# A minibinder against a Carboxylicivirga DUF2141 protein

The starting design was a helical minibinder of 93 residues that rested its second and third helices against a DUF2141 domain-containing protein from Carboxylicivirga. All structures and changes in binding described here were computed, and none was measured experimentally.

Target sequence: METVILSAKNRNEYVELTTGVKLVTIEVSRQNCKDVLLEVVDEQGQSKGKPLEKWLPQIKAKNIAGLRFMMNDFSTKPIEIKLTWK

Starting binder: ERERRRREEEAIRSLLREKLRPLIAKIRRYKRRGVGPDEEELEFDIAWELFNVFEAVLNRVRRRFGVDDEKEVERLLALMRRVFEEILREASQ

Co-folded model of the target and the binder:
């Protein structure tokens, strides 16, 4: 399990996925999911971004190198996102 | 302190105007098309591009002026929001 904390000073976090991870479960409050964009980066370096709520509750991680979480707009309230992977 | 704040605002305004220029055309096209069920896809593209612009501007201003305190970063974000809204208002004229 890993916890991502976004805040006014830390608006962007990148989480590298270890080899062999097949599924990432994302836990975030319903209110906070609208304040986060998620970019999925594949193993070739290509990426695709959408609002976090469109990815919930799980991401198939096959061929995924990492996840980049970005705070939306001008939000300053700390946001906690919990990741569990299998 | 007042002079620093003035220079911060000038930097934010100049950077936002430049980086938002190509995006404003997309925003104006979106507003002209009106409301419809397919607006979500356009809104996602715009939100993504706006995130990248705001992060680039914030980081550049933070580095230039040495802003590392969380309350000061919150002040810069509020200032960026105000300048962004002004730029959008100007673009609507």
């Amino acid at each position: 399990m890993e916890t991502v904390i976004l805040s006014a000073k830390n608006r962007n976090e990148y989480v590298e996925l270890t080899t062999g991870v097949k599924l990432v479960t994302i836990e975030v409050s319903r209110q906070n999911c609208k304040d986060v964009l998620l970019e999925v980066v594949d193993e070739q370096g290509q990426s695709k971004g959408k609002p976090l709520e469109k990815w919930l509750p799980q991401i198939k991680a096959k061929n995924i190198a990492g996840l980049r979480f970005m705070m939306n707009d001008f939000s300053t309230k700390p946001i906690e996102i919990k990741l569990t992977w299998k | 302190e007042r002079e620093r704040r003035r220079r911060e605002e000038e930097a934010i305004r100049s950077l936002l105007r430049e980086k938002l220029r190509p995006l404003i055309a997309k925003i104006r096209r979106y507003k002209r098309r009106g409301v419809g069920p397919d607006e979500e896809e356009l809104e996602f593209d715009i939100a993504w591009e706006l995130f990248n612009v705001f992060e680039a501007v914030l980081n550049r201003v933070r580095r230039r002026f040495g802003v590392d305190d969380e309350k000061e970063v919150e002040r810069l974000l509020a200032l960026m929001r105000r300048v962004f809204e002004e730029i959008l208002r100007e673009a609507s004229q």

Along binder helix 2, Glu40 formed a salt bridge with target Lys54, and Phe44 touched target Pro51. Binder Trp48 and Phe51 covered the target's strand residues Leu37 and Met70, while Glu55 hydrogen-bonded to target Asn12. The binder's connecting loop and helix 3 met target loops: Asp68, Glu70 and Val73 gathered around target Lys9, and Glu74 lay against target Thr76. Target Phe74 sat among binder Phe54, Arg81 and Phe84.

Step 1. E55N left predicted binding about where it was. The shorter side chain gave up the hydrogen bond to target Asn12 and only grazed target Arg11, suggesting that this bond contributed little. The starting design remained the incumbent, the best design so far.

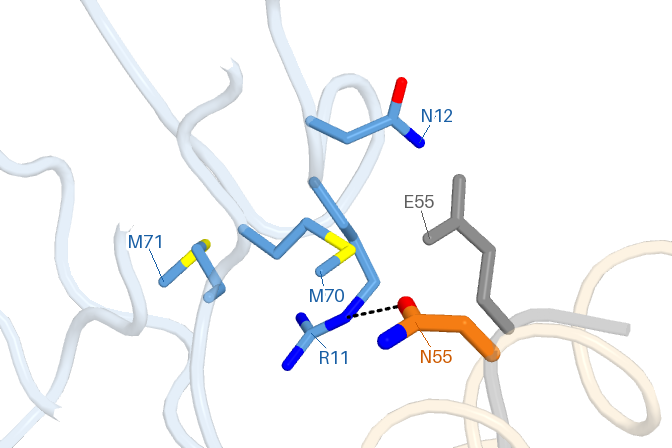
E55N near target Arg11, Asn12, Met70 and Met71, with the old side chain in gray, the new one in orange and target residues in blue. Here and below, any dashes link polar atoms that lie close in one sampled model; only those that persist from model to model count as bonds in the text.

Step 2. E55K also made no appreciable difference to the modelled interaction and was set aside. Lysine merely brushed target Asn12, while binder Glu70 picked up contact with target Ala8. Even a reversal of charge appeared tolerable here.

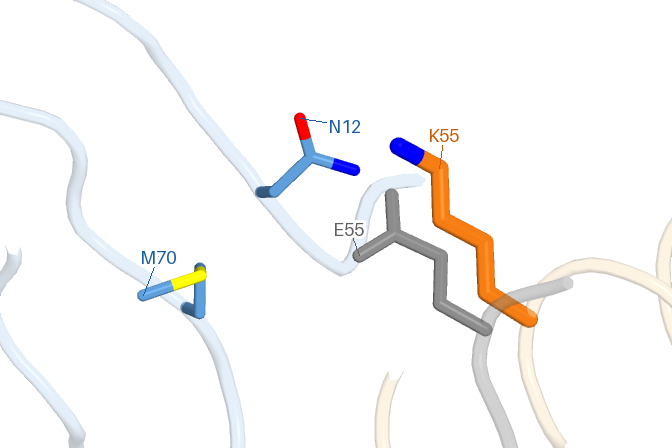
E55K with target Asn12 and Met70.

Step 3. W48M brought a predicted gain and became the incumbent. On helix 2, tryptophan had spanned target Leu37, Glu39 and Met70, whereas methionine kept only Met70. Binder Glu55 also traded its bond to target Asn12 for a salt bridge with Arg11. A slimmer, flexible hydrophobic side chain may have let the helix settle more comfortably on the strands, despite covering less of them.

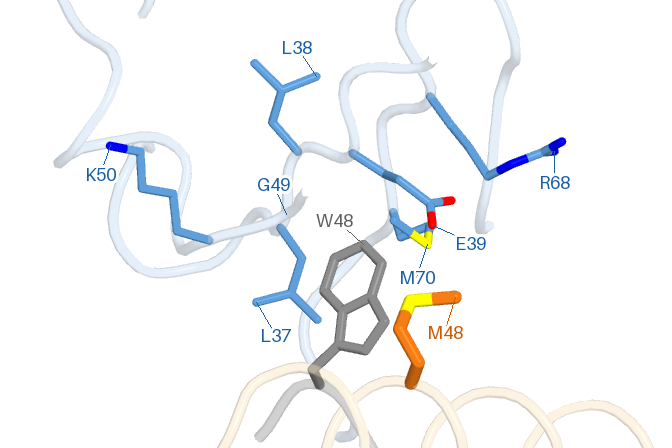
W48M among target Leu37, Glu39, Gly49, Lys50 and Met70.

Step 4. E70Q with E74N made predicted binding much weaker, and the pair was dropped. On helix 3, Glu70 had hydrogen-bonded to the backbone of target Ala8 and touched Lys9, while Glu74 had rested on target Thr76. The variant could not be placed reliably, so its contacts were unknown. Removing negative charge near a basic loop may have hurt, but neither replacement could be singled out.

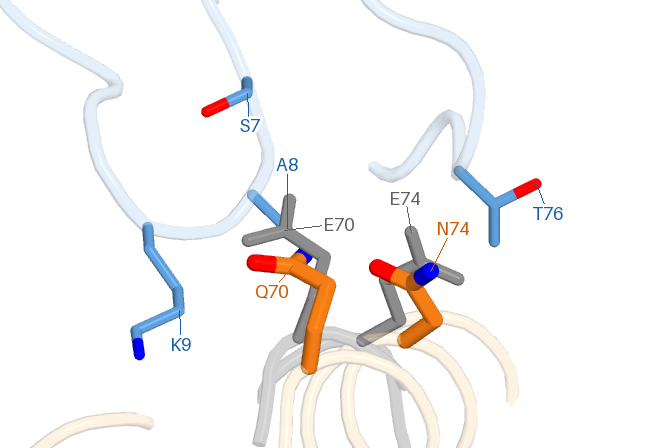
E70Q and E74N with target Ser7, Ala8, Lys9 and Thr76.

Step 5. F44N produced a large predicted gain and joined W48M in the incumbent. The helix 2 phenylalanine had by then been lying against target Leu37, Gly49 and Lys50. Asparagine kept the Lys50 contact and hydrogen-bonded to target Lys54, while binder Met48 spread onto target Leu37, Glu39 and Gly49. Farther along, binder Glu55 lost its salt bridge, and binder Arg62 no longer crowded the like charge of target Lys9. A small polar residue probably suited this lysine-rich edge and left room for the methionine.

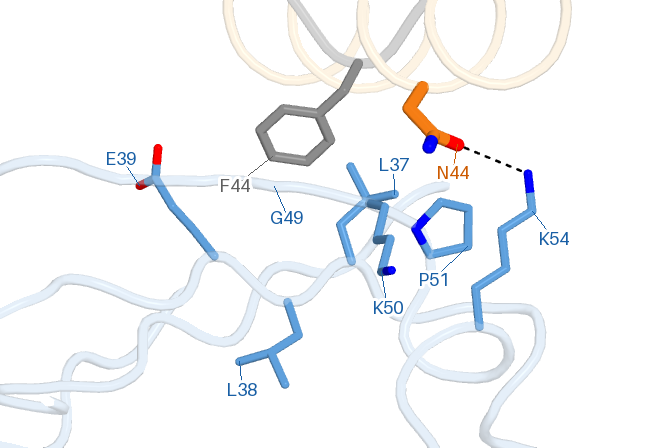
F44N beside target Leu37, Gly49, Lys50, Pro51 and Lys54.

Step 6. With F54R, the design was expected to be a far weaker binder, and the incumbent stood. Phe54, on helix 2, had leaned against target Phe74, and no trustworthy arrangement emerged for the arginine variant. Putting a charge in place of an aromatic contact was plausibly costly in these surroundings.

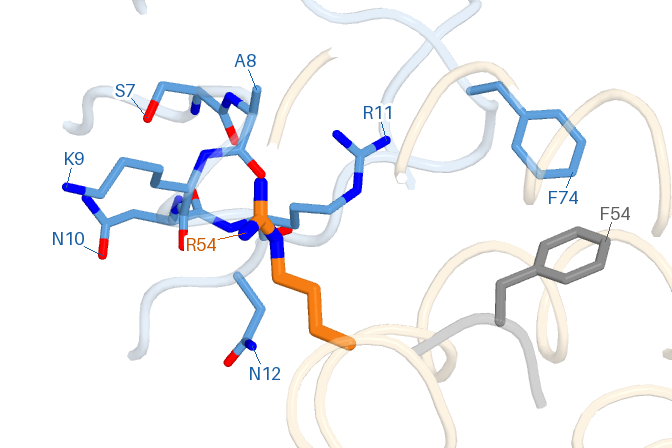
F54R laid onto the earlier design's pose, with target Ser7 through Asn12 and Phe74.

Step 7. R62K caused a large predicted loss and was discarded. The helix 2 arginine had hydrogen-bonded to the backbone of target Lys9, but lysine found no lasting partner. Contacts from binder Phe51 to target Asn12 and from binder Val73 to target Lys9 disappeared too. Since the charge was unchanged, the reach and shape of arginine's guanidinium group may have helped seat this region.

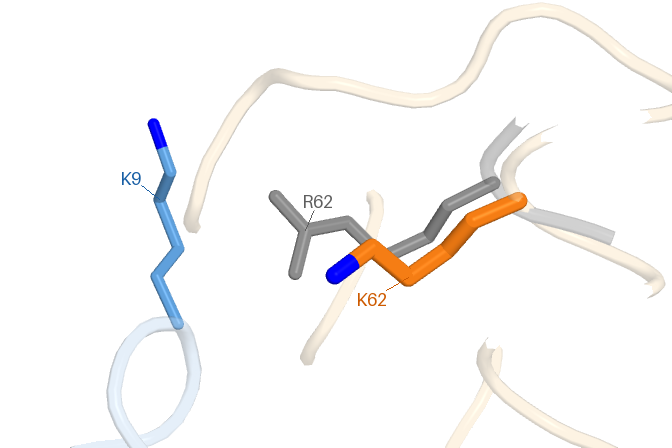
R62K next to target Lys9.

Step 8. The modelled interaction got weaker with E55M and R75D, so neither was kept. Methionine touched target Arg11 instead of bonding to Asn12, as Glu55 again did in the incumbent. Binder position 75, on helix 3, had no consistent target contact before or after. The earlier tolerance at position 55 cast some suspicion on aspartate, which is poor at forming helices, but the two effects were not separated.

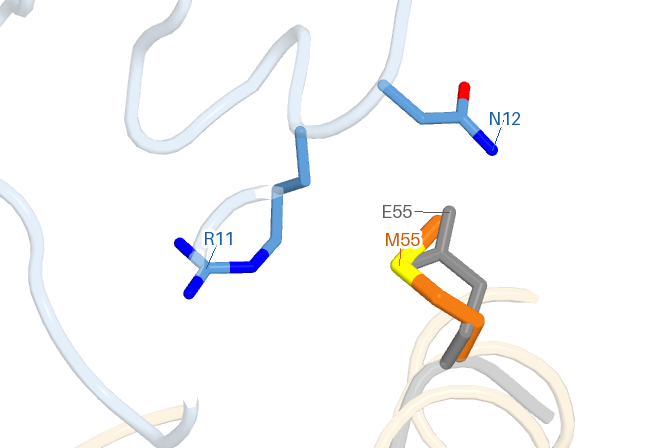
E55M with target Arg11 and Asn12.

Step 9. E74D weakened predicted binding sharply and was rejected. Aspartate, one methylene shorter, still touched target Thr76. Binder Glu55 lost its bond to target Asn12, but that had been harmless before, so the contacts did not explain a loss this large.

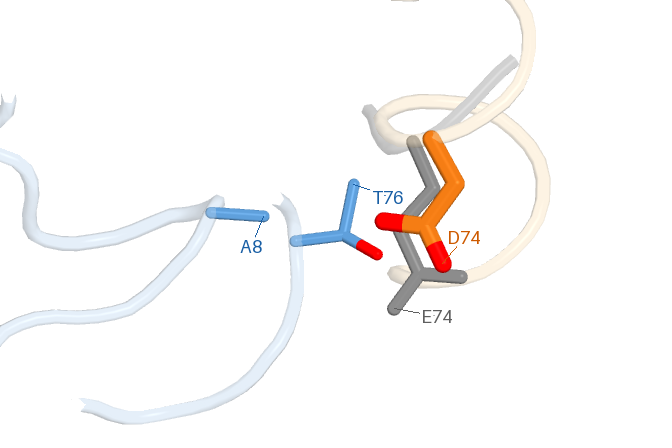
E74D with target Ala8 and Thr76.

Step 10. E74Y likewise gave a large predicted loss, leaving glutamate in place. Tyrosine lay against target Ala8, Ser75 and Thr76 and hydrogen-bonded to the backbones of Ala8 and Thr76. On helix 2, however, Phe51 and Glu55 let go of target Asn12, Glu55 turned to target Arg11, and Arg62 lost its bond to target Lys9. The bulky ring may have won its local contacts at the expense of the wider fit.

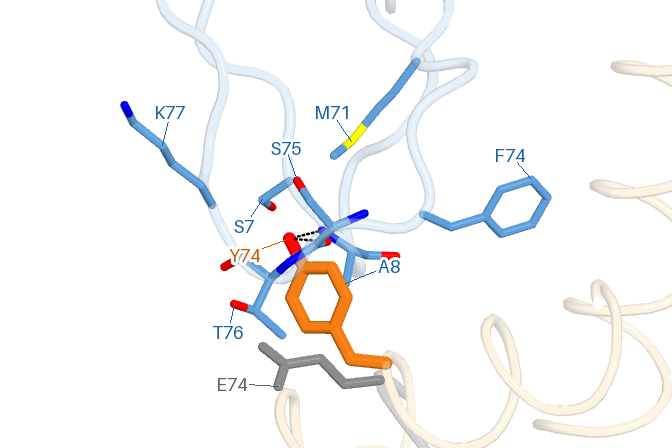
E74Y among target Ala8, Phe74, Ser75, Thr76 and Lys77.

Step 11. Predicted binding was weaker after R81Y, which was not carried forward. Both side chains reached from helix 3 to target Phe74, but neighbouring binder Met80 lost contact with that ring. Binder Arg62 exchanged its backbone bond to target Lys9 for a close approach of like charges, and Glu55 switched from target Asn12 to Arg11. A rigid ring here seemed to disturb the surrounding packing.

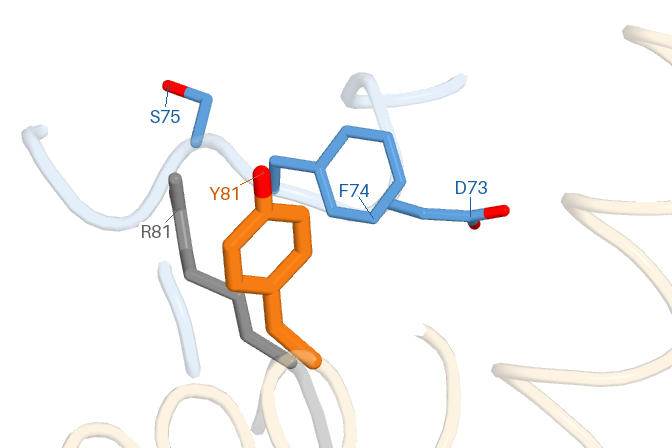
R81Y beside target Asp73, Phe74 and Ser75.

Step 12. E70M was predicted to bind about as well as the incumbent, which was retained. Methionine lay along target Lys9 as glutamate had, suggesting that the charge was dispensable. Binder Glu55 and Arg62 both lost their hydrogen bonds, and Arg62 neared the charge of target Lys9. Those shifts were therefore unlikely to explain the earlier losses by themselves.

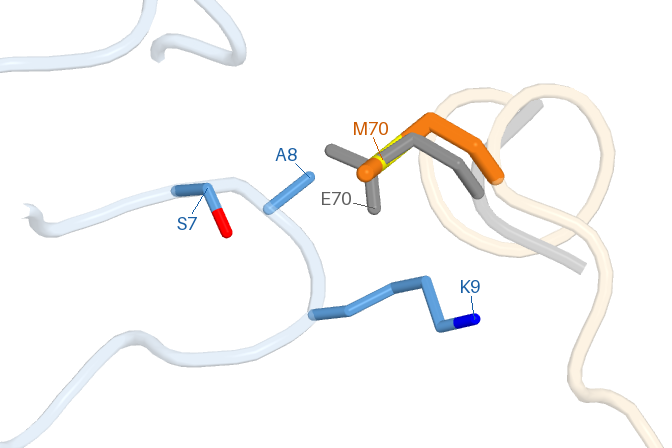
E70M with target Ser7, Ala8 and Lys9.

Step 13. A47I with F51N made the modelled interaction stronger, and both entered the incumbent. On helix 2, alanine had scarcely reached target Leu37, whereas isoleucine settled against it. Phe51 had covered target Asn12, Leu37, Met70 and Met71; asparagine kept Leu37 and hydrogen-bonded to the backbone of target Asp73. Binder Phe54 also gained contact with Asp73, and Met48 shifted from target Glu39 to Lys50. Fuller packing at Leu37 and the new polar bond may both have helped, but neither replacement was tried alone.

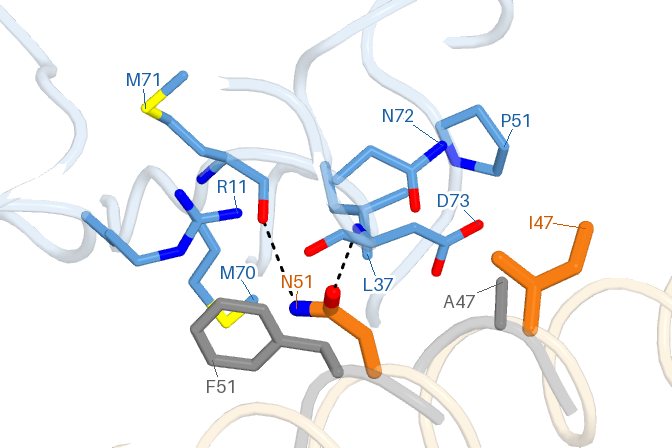
F51N and A47I among target Leu37, Pro51, Met70, Met71, Asn72 and Asp73.

Step 14. F54R, made on the new incumbent, left predicted binding essentially unchanged and was not adopted. Arginine preserved the contacts with target Asp73 and Phe74 and hydrogen-bonded to Asn72 and the Asp73 backbone. It also approached the like charge of target Arg11, while binder Asn51 lost its own bond to Asp73. The contrast with step 6 suggested that the changes at positions 47 and 51 had made room for arginine to find polar partners.

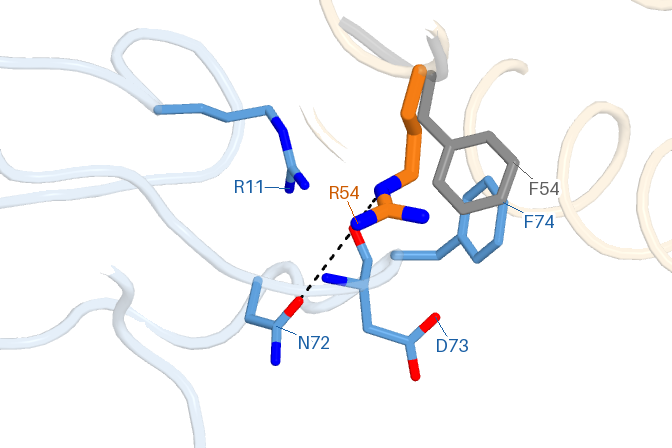
F54R with target Arg11, Asn72, Asp73 and Phe74.

Step 15. A91L yielded neither a predicted gain nor a loss, and alanine stayed. Near the end of helix 3, neither side chain held a contact with the target. Binder Glu70 gained a hydrogen bond to the backbone of target Lys9, with no evident benefit.

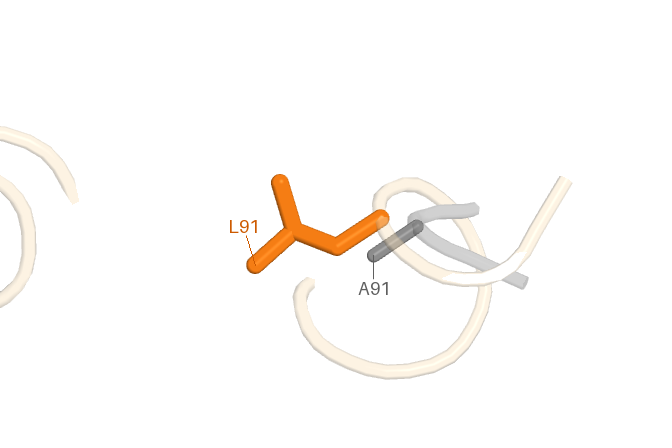
A91L, with no target residue close enough to be drawn.

Step 16. With M48I and R81K together, the modelled interaction stayed level, and the incumbent held. Isoleucine kept target Leu37 and Gly49 and added Glu39, but lost Lys50 and Met70. Lysine rested on target Phe74 as arginine had. Similar chemistry probably sufficed at both sites, although opposing effects could have cancelled.

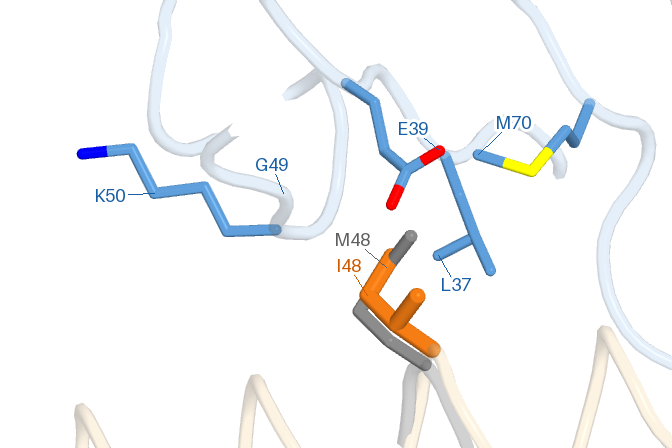
M48I among target Leu37, Glu39, Gly49, Lys50 and Met70.

The best design overall came from step 13 and carried F44N, A47I, W48M and F51N. Its interface was confidently modelled, and it was expected to be a much stronger binder than the starting design.

Final binder: ERERRRREEEAIRSLLREKLRPLIAKIRRYKRRGVGPDEEELENDIIMELNNVFEAVLNRVRRRFGVDDEKEVERLLALMRRVFEEILREASQ

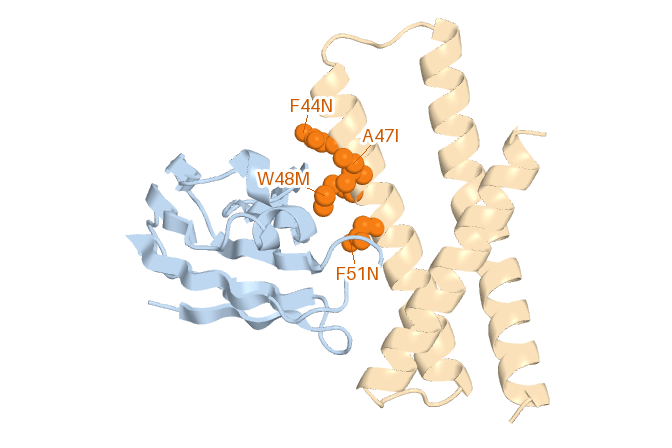
The final complex, with the target in pale blue, the binder in pale orange and the side chains that differ from the start as orange spheres.

Along binder helix 2, the predictions favored smaller side chains over the original aromatics at positions 44, 48 and 51. The preferred arrangement put polar Glu40 and Asn44 toward target Lys54, aliphatic Ile47 and Met48 over target Leu37, and Asn51, tested only alongside Ile47, at the backbone of target Asp73. Target Phe74 was cradled by binder Phe54, Leu77, Met80, Arg81 and Phe84, a largely hydrophobic group in which position 81 seemed to need a long, flexible side chain.

At the target loops bearing Lys9 and Thr76, the predictions strongly favored keeping binder Arg62 and Glu74, where even conservative replacements brought large losses. Binder Asp68 and Val73 also held target Lys9 but were never varied, while positions 55 and 70 allowed some latitude. The choices to avoid, by these predictions, were lysine at 62, a shorter or aromatic residue at 74, tyrosine at 81, the pairs E70Q with E74N and E55M with R75D, and arginine at 54 unless Ile47 and Asn51 were already present.